The target was 2-oxo-4-hydroxy-4-carboxy-5-ureidoimidazoline (OHCU) decarboxylase from Nocardiopsis.

Target sequence: MDLGPEGDGRTARQRDRERKYQEHVARVQRRDRLDGCVANVRRIYQALRHRAERGSVEWQEFDRLWRYHGEVEKTVSQLSTAEQDQILEDYPRLAAQLRAQHSM

Starting nanobody, numbered sequentially along the chain: QVQLVESGGGMVQPGGSLRLSCAASGFTEGVLFMSWVRRAPGKGPEWVSDIYVRTGTKWYADSVKGRFTISRDNAKNTLYLQMNSLKPEDTALYYCARYKFGTLSLPHHWGQGTQVTVSS

Structure prediction before any mutation:
């Protein structure tokens, strides 16, 4: 049953479908931001590893960090909302810090 | 405030086994990786093993692969290190450490350590 228009000319069913679509779009955008944040940090550690002498203490540290953030990348969608929020806050700061520290 | 308490160290002969425990208390949210690190007499810290808390994925230093096993009891918030085929060069103070998101280059918290001594 069409419940008739409300101020914007849409029915209750039309408003519900638009809300669900917007919720879907927001979920996709959040997922893209999460994936991007983690991938960005991972690329930085990969580059730092390539710059370091293979087998050095420095190389081993960057290789460990590259692998650790790889595990985060594989599981990011399965983390809690609070854990994901922490990634969205911390990873851009970490990326900026690493680039500044290593002249990237 | 997070506290980490290691236990299970002791004196063993070469070829022996020990199982170390690390009990975590306080706030443990945001823990991503836990580790065992050791410090031999006169040396700096040496990484031994890591575990990714979410999946149980494990890593080992080459010097301990095949002899040591890291594990975690999620219900008890306890980290373990099973050490088999112990050698004199494994003699060290063993620490557990936890890492927070975004700061994996340095441990966020340390325990006090438990001594392992391997000698005949």
């Amino acid at each position: 049953m069409d419940l008739g228009p409300e101020g914007d000319g849409r029915t209750a069913r039309q408003r519900d479908r638009e809300r669900k679509y917007q919720e879907h779009v927001a979920r996709v955008q959040r997922r893209d931001r999460l994936d991007g944040c983690v991938a960005n940090v991972r690329r930085i550690y990969q580059a730092l590893r390539h710059r370091a002498e293979r087998g050095s203490v420095e190389w081993q540290e960057f290789d460990r960090l590259w692998r650790y953030h790889g595990e985060v990348e594989k599981t990011v969608s399965q983390l809690s909302t609070a854990e994901q929020d922490q990634i969205l806050e911390d990873y851009p700061r970490l990326a900026a810090q690493l680039r500044a520290q290593h002249s990237m | 405030q997070v506290q980490l308490v290691e236990s299970g160290g002791g004196m063993v002969q070469p070829g022996g086994s020990l199982r170390l425990s690390c009990a975590a208390s306080g706030f443990t949210e945001g823990v991503l990786f836990m580790s065992w690190v050791r410090r031999a007499p006169g040396k700096g810290p040496e990484w031994v093993s890591d575990i990714y808390v979410r999946t149980g994925t494990k890593w080992y230093a080459d010097s301990v692969k095949g002899r040591f096993t890291i594990s975690r009891d999620n219900a008890k918030n306890t980290l373990y290190l099973q050490m088999n085929s112990l050698k004199p060069e494994d003699t060290a103070l063993y620490y557990c450490a936890r890492y927070k998101f975004g700061t994996l280059s340095l441990p966020h918290h340390w325990g006090q350590g438990t001594q392992v001594t391997v000698s005949s």

All structures and binding outcomes were predicted by computation; none was measured.

## Candidate 1: T55S

With T55S in place, the binder was predicted to match the starting sequence, which remained the parent. In CDR2, threonine had only grazed target E71 and T75, whereas serine formed a hydrogen bond to E71. The added bond brought no evident benefit.

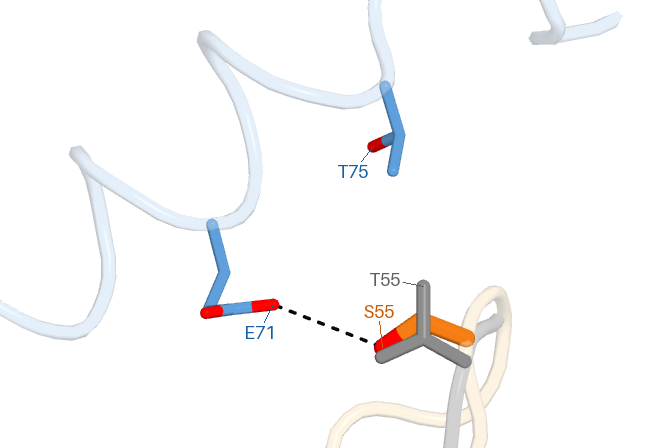
T55S is shown beside target E71 and T75, with the old side chain gray, the new one orange and target residues blue. These views use one predicted model apiece and draw its polar contacts as dashes; the text goes by what most predictions agree on, which may be fewer bonds.

## Candidate 2: T57K

With T57K installed, the nanobody was predicted to be a superior binder, and it became the parent sequence. The CDR2 threonine had hydrogen-bonded to target E71 and packed against it. Lysine kept the packing and formed a salt bridge, which probably outweighed any repulsion from nearby target K74.

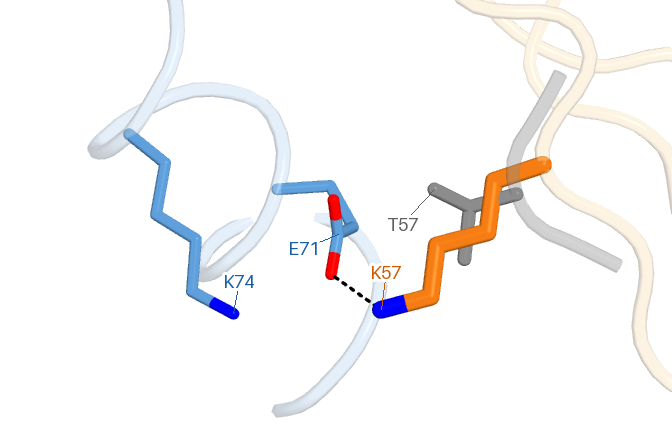
T57K is shown with target E71 and K74.

## Candidate 3: K57I

K57I weakened predicted binding and was discarded. Isoleucine, branched and uncharged, could not reproduce the salt bridge and scarcely reached target E71. This supported the inference that lysine had helped through its reach and charge.

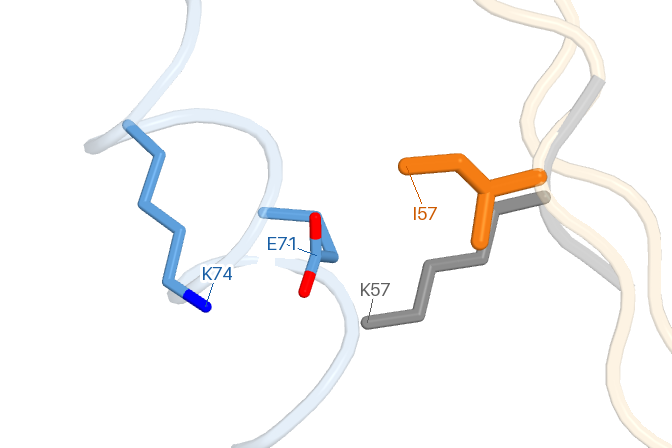
K57I is shown with target E71 and K74.

## Candidate 4: D50W+K57Y

The main finding for D50W+K57Y was that it left the modelled binding strength about the same, so the parent sequence stood. In CDR2, D50 had packed against target Y68 and hydrogen-bonded to it; tryptophan instead lay against target R64, R67, Y68 and E71. Binder Y57 touched E71 without a salt bridge, and the pose shifted. Broader packing may have offset the lost polar bonds, but neither change was tested alone.

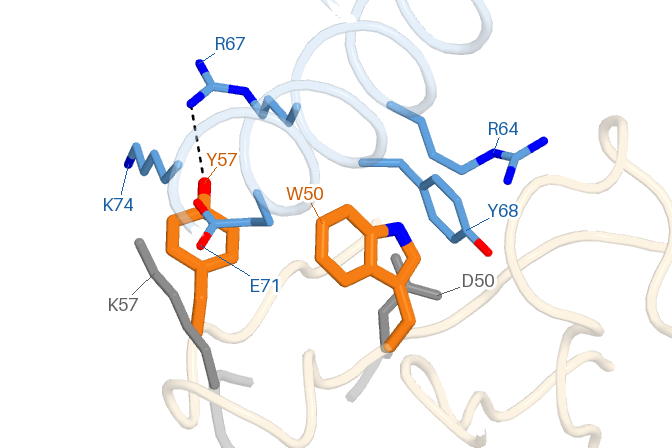
D50W+K57Y is shown with target R64, R67, Y68, E71 and K74.

## Candidate 5: R54G

Variant R54G behaved as a compromised binder in the predictions and was dropped. The CDR2 arginine had rested against target L79, but with glycine the binder could not be placed reliably. Lost packing or a more flexible loop might have been responsible.

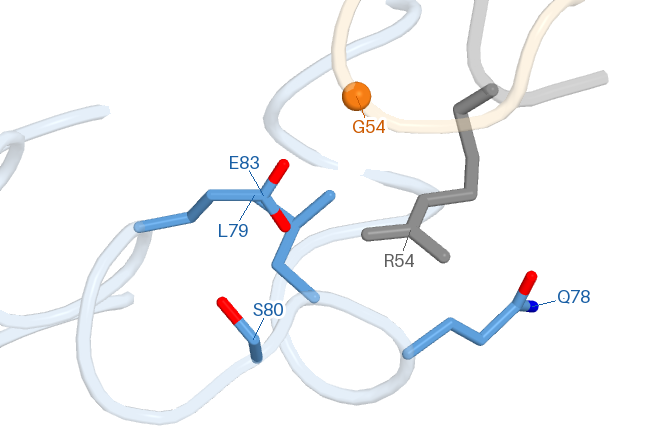
R54G is shown with target Q78, L79, S80 and E83.

## Candidate 6: F101P+S105D

With F101P+S105D in CDR3, the binder was predicted to underperform the parent sequence, and neither change was kept. Phenylalanine had contacted target L79, E83, Q86 and I87, of which proline retained only I87. Binder S105 had skimmed target Y45, E61 and L94, whereas aspartate hydrogen-bonded to Y45 and packed against target L65. The loss at 101 plausibly outweighed these gains, although the effects were not separated.

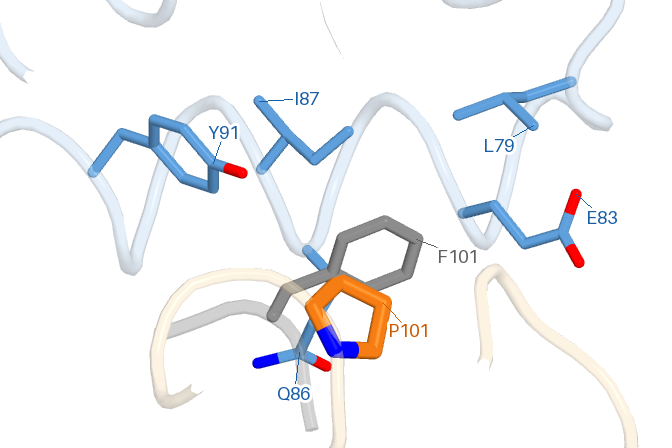
F101P is shown with target L79, E83, Q86, I87 and Y91.

## Candidate 7: F33T

With F33T installed, the nanobody was expected to be an inferior binder and was set aside. The CDR1 phenylalanine had spanned target Y68 and V72, but the smaller threonine reached only Y68. Binder D50 also lost its hold on Y68, and a new hydrogen bond from binder Y99 to target R64 apparently failed to compensate.

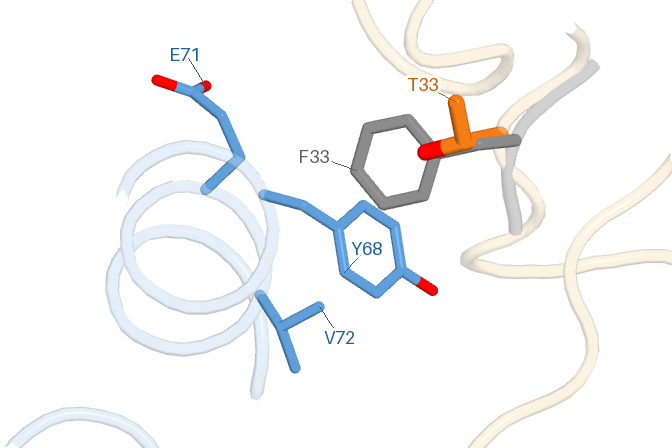
F33T is shown with target Y68, E71 and V72.

## Candidate 8: Y52K

Y52K greatly weakened predicted binding and was rejected. The CDR2 tyrosine had packed against target E71 and T75 and hydrogen-bonded to T75. Although lysine might in principle have paired with E71, no dependable pose emerged, suggesting that charge could not replace the ring and its hydroxyl.

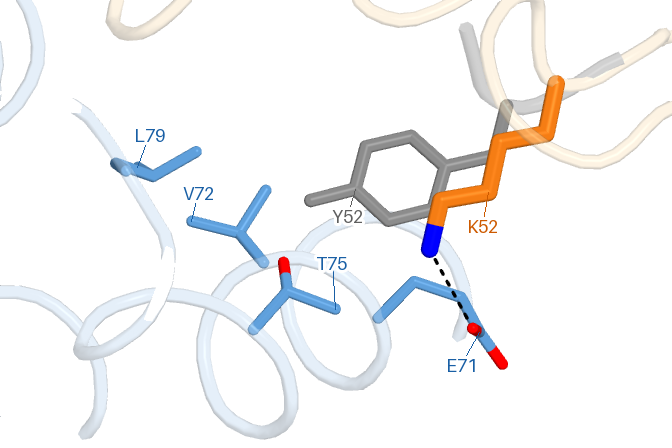
Y52K is shown with target E71, V72, T75 and L79.

## Candidate 9: S105M

The essential result for S105M was that computed binding stayed about level, leaving the parent sequence unchanged. Serine had made only glancing contact with target Y45, E61 and L94, and methionine, despite its length, found no stable partner.

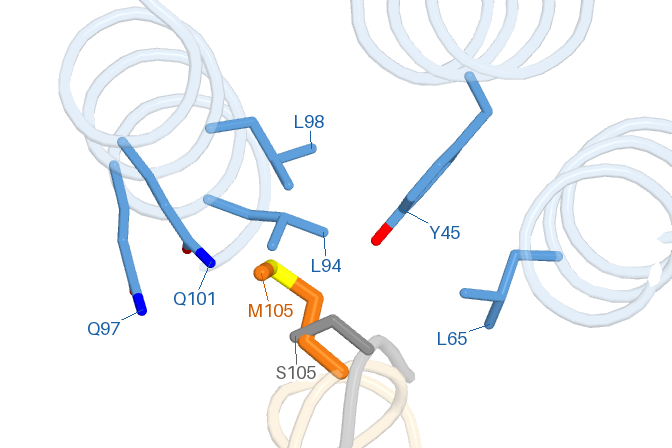
S105M is shown with target Y45, L65, L94, Q97, L98 and Q101.

## Candidate 10: F101S

Variant F101S was modelled as a poorer binder and was not retained. Serine kept contact with target Q86 but gave up L79, E83 and I87. As with proline, a small side chain seemed unable to cover this partly hydrophobic patch.

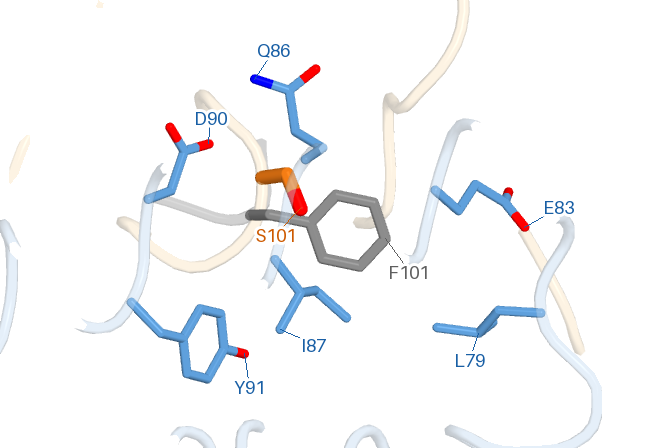
F101S is shown with target L79, E83, Q86, I87, D90 and Y91.

## Candidate 11: Y52P

With Y52P in place, the binder fell short of the parent sequence in predicted binding and was discarded. Proline touched target Y68 in place of tyrosine's partners, E71 and T75. The pose shifted, separating binder D50 from target Y68 and binder F101 from target Q86. New contacts with target R64 and R67 apparently did not repair the loss.

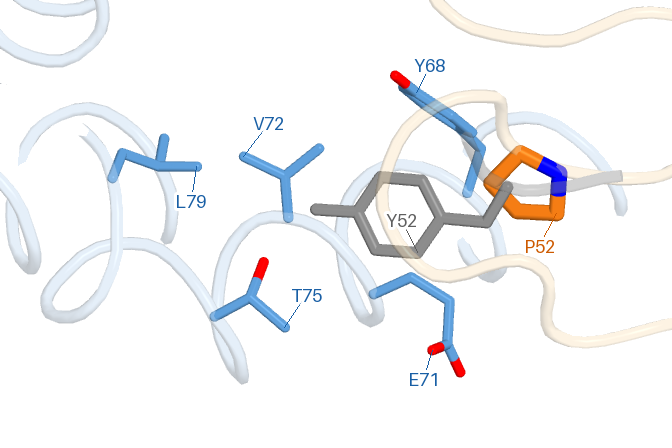
Y52P is shown with target Y68, E71, V72, T75 and L79.

## Candidate 12: R54E

R54E had no clear effect on predicted binding, and arginine was retained. Glutamate preserved the packing against target L79, although it brought a negative charge near target E83. Taken with R54G, this suggested that having a side chain to meet L79 mattered more than its charge.

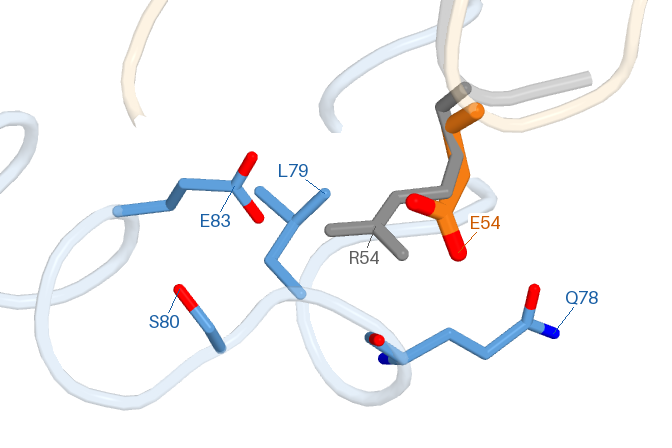
R54E is shown with target Q78, L79, S80 and E83.

## Candidate 13: Y52Q+R54K

The main finding for Y52Q+R54K was that it severely weakened the modelled interaction, and the pair was rejected. The original residues had engaged target E71, T75 and L79, but the variant could not be positioned with confidence. Loss of tyrosine was the likelier cause, given the earlier changes at 52, though R54K could not be excluded.

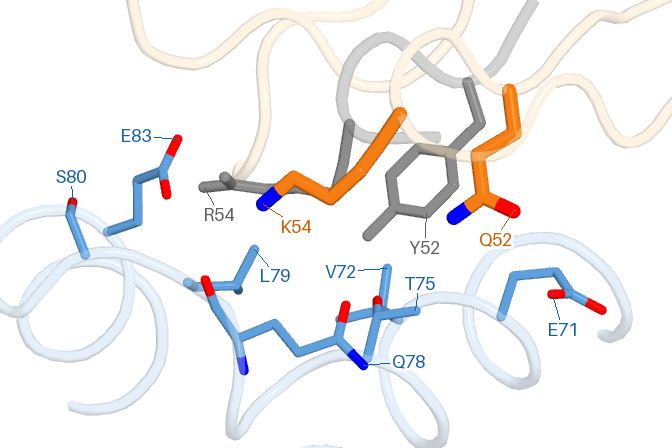
Y52Q+R54K is shown with target E71, V72, T75, Q78, L79, S80 and E83.

## Candidate 14: T55Q

Variant T55Q behaved as a compromised binder in the calculations and was dropped. Where threonine had merely brushed target T75, glutamine packed against it and hydrogen-bonded to target Q78. Binder L104 also gained contact with target L65 and Y68. These additions did not explain the decline.

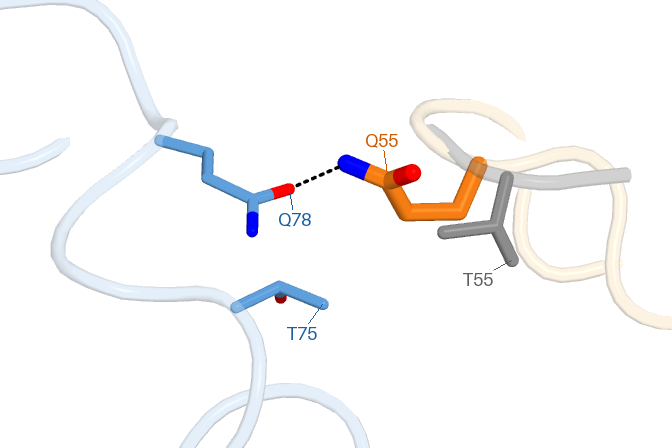
T55Q is shown with target T75 and Q78.

## Candidate 15: S105I

With S105I in place, the binder was predicted to match the parent sequence, which was kept. Serine's marginal contacts disappeared, and isoleucine made no lasting ones. As with methionine, added hydrophobic bulk appeared to go unused.

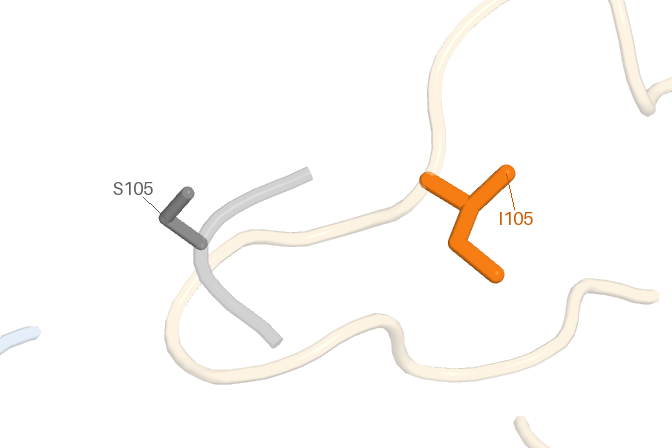
S105I is shown with the old binder laid onto the new pose and no target residue near enough to draw.

## Candidate 16: F101L

With F101L installed, the nanobody was expected to be a superior binder, and it became the parent sequence. Leucine gave up target L79 but kept E83, Q86 and I87, reached target Y91 and made a backbone hydrogen bond to Q86. The site therefore seemed to favor a sizeable hydrophobic side chain, with leucine fitting better than a flat ring.

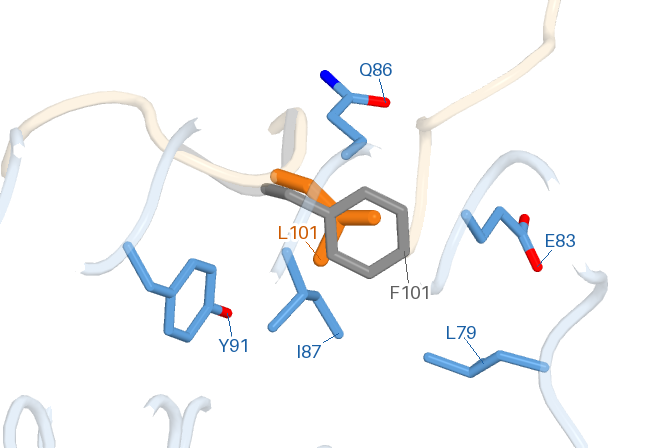
F101L is shown with target L79, E83, Q86, I87 and Y91.

## Candidate 17: T55N

T55N weakened computed binding and was not carried forward. Asparagine replaced threonine's faint contact with target T75 by a hydrogen bond to target E71, while binder L101 lost its packing against target Q86. Since serine had been tolerated and glutamine had not, position 55 may have preferred a small side chain.

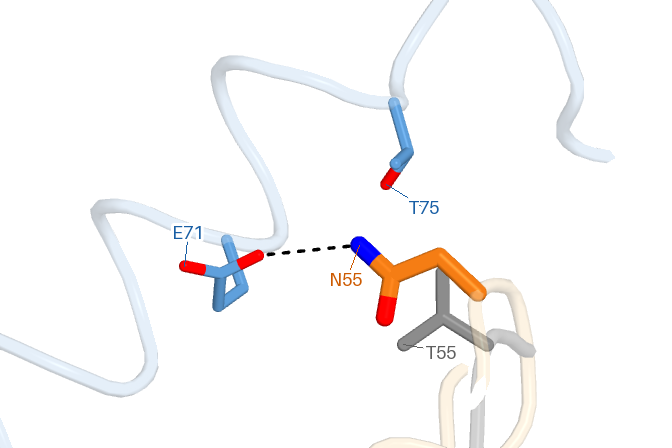
T55N is shown with target E71 and T75.

## Candidate 18: V31D+L104P

The essential result for V31D+L104P was that it greatly strengthened the predicted interaction, and both changes were kept. Neither residue at CDR1 position 31 made persistent contact with the target. In CDR3, proline preserved leucine's packing against target L94 and added a backbone hydrogen bond to target Y45, perhaps by restraining the loop.

Elsewhere, binder E29 gained a hydrogen bond to target S80 while approaching the like-charged E83, and binder S35 gained one to target R64. Binder L101 lost packing against target E83 and Q86. Neither change was tested alone, so neither could be given the credit.

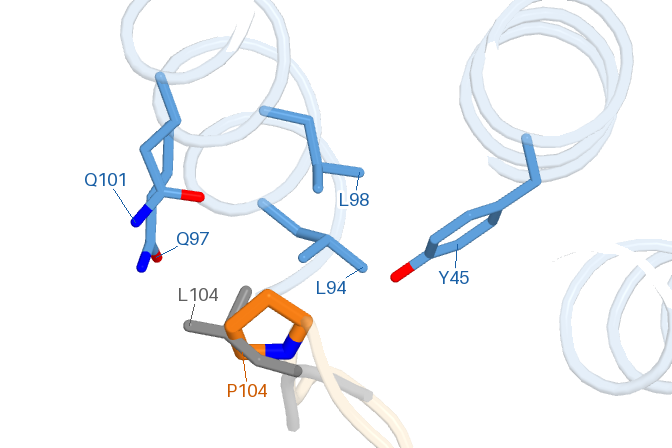
L104P is shown with target Y45, L94, Q97, L98 and Q101.

## What the predictions favored

The best design carried V31D+T57K+F101L+L104P and was predicted to bind far better than the starting nanobody, with a confidently modelled interface.

Final sequence: QVQLVESGGGMVQPGGSLRLSCAASGFTEGDLFMSWVRRAPGKGPEWVSDIYVRTGKKWYADSVKGRFTISRDNAKNTLYLQMNSLKPEDTALYYCARYKLGTPSLPHHWGQGTQVTVSS

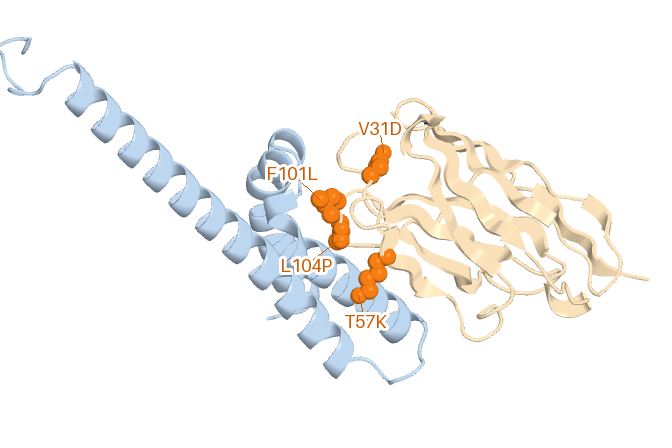
The final complex is shown with the target pale blue, the binder pale orange and the side chains that differ from the start as orange spheres.

Along the target helix bearing Y68, E71, V72 and T75, the predictions favored aromatic residues at binder positions 33 and 52, and lysine at 57 to pair with E71. Binder S35, W47, D50, W59, Y99 and L106 also lined this helix, although none was changed in isolation. Position 54 appeared to need a side chain reaching target L79, with either charge tolerated.

In CDR3, the predictions favored leucine at 101 against target I87 and Y91. Proline at 104, beside target Y45 and L94, was favored in combination with aspartate at 31, whereas hydrophobic bulk at 105 offered nothing. The changes to avoid in the binder were replacing Y52, placing small residues at 33, 54 or 101, and introducing amide side chains at 55, where even new hydrogen bonds accompanied weaker predicted binding.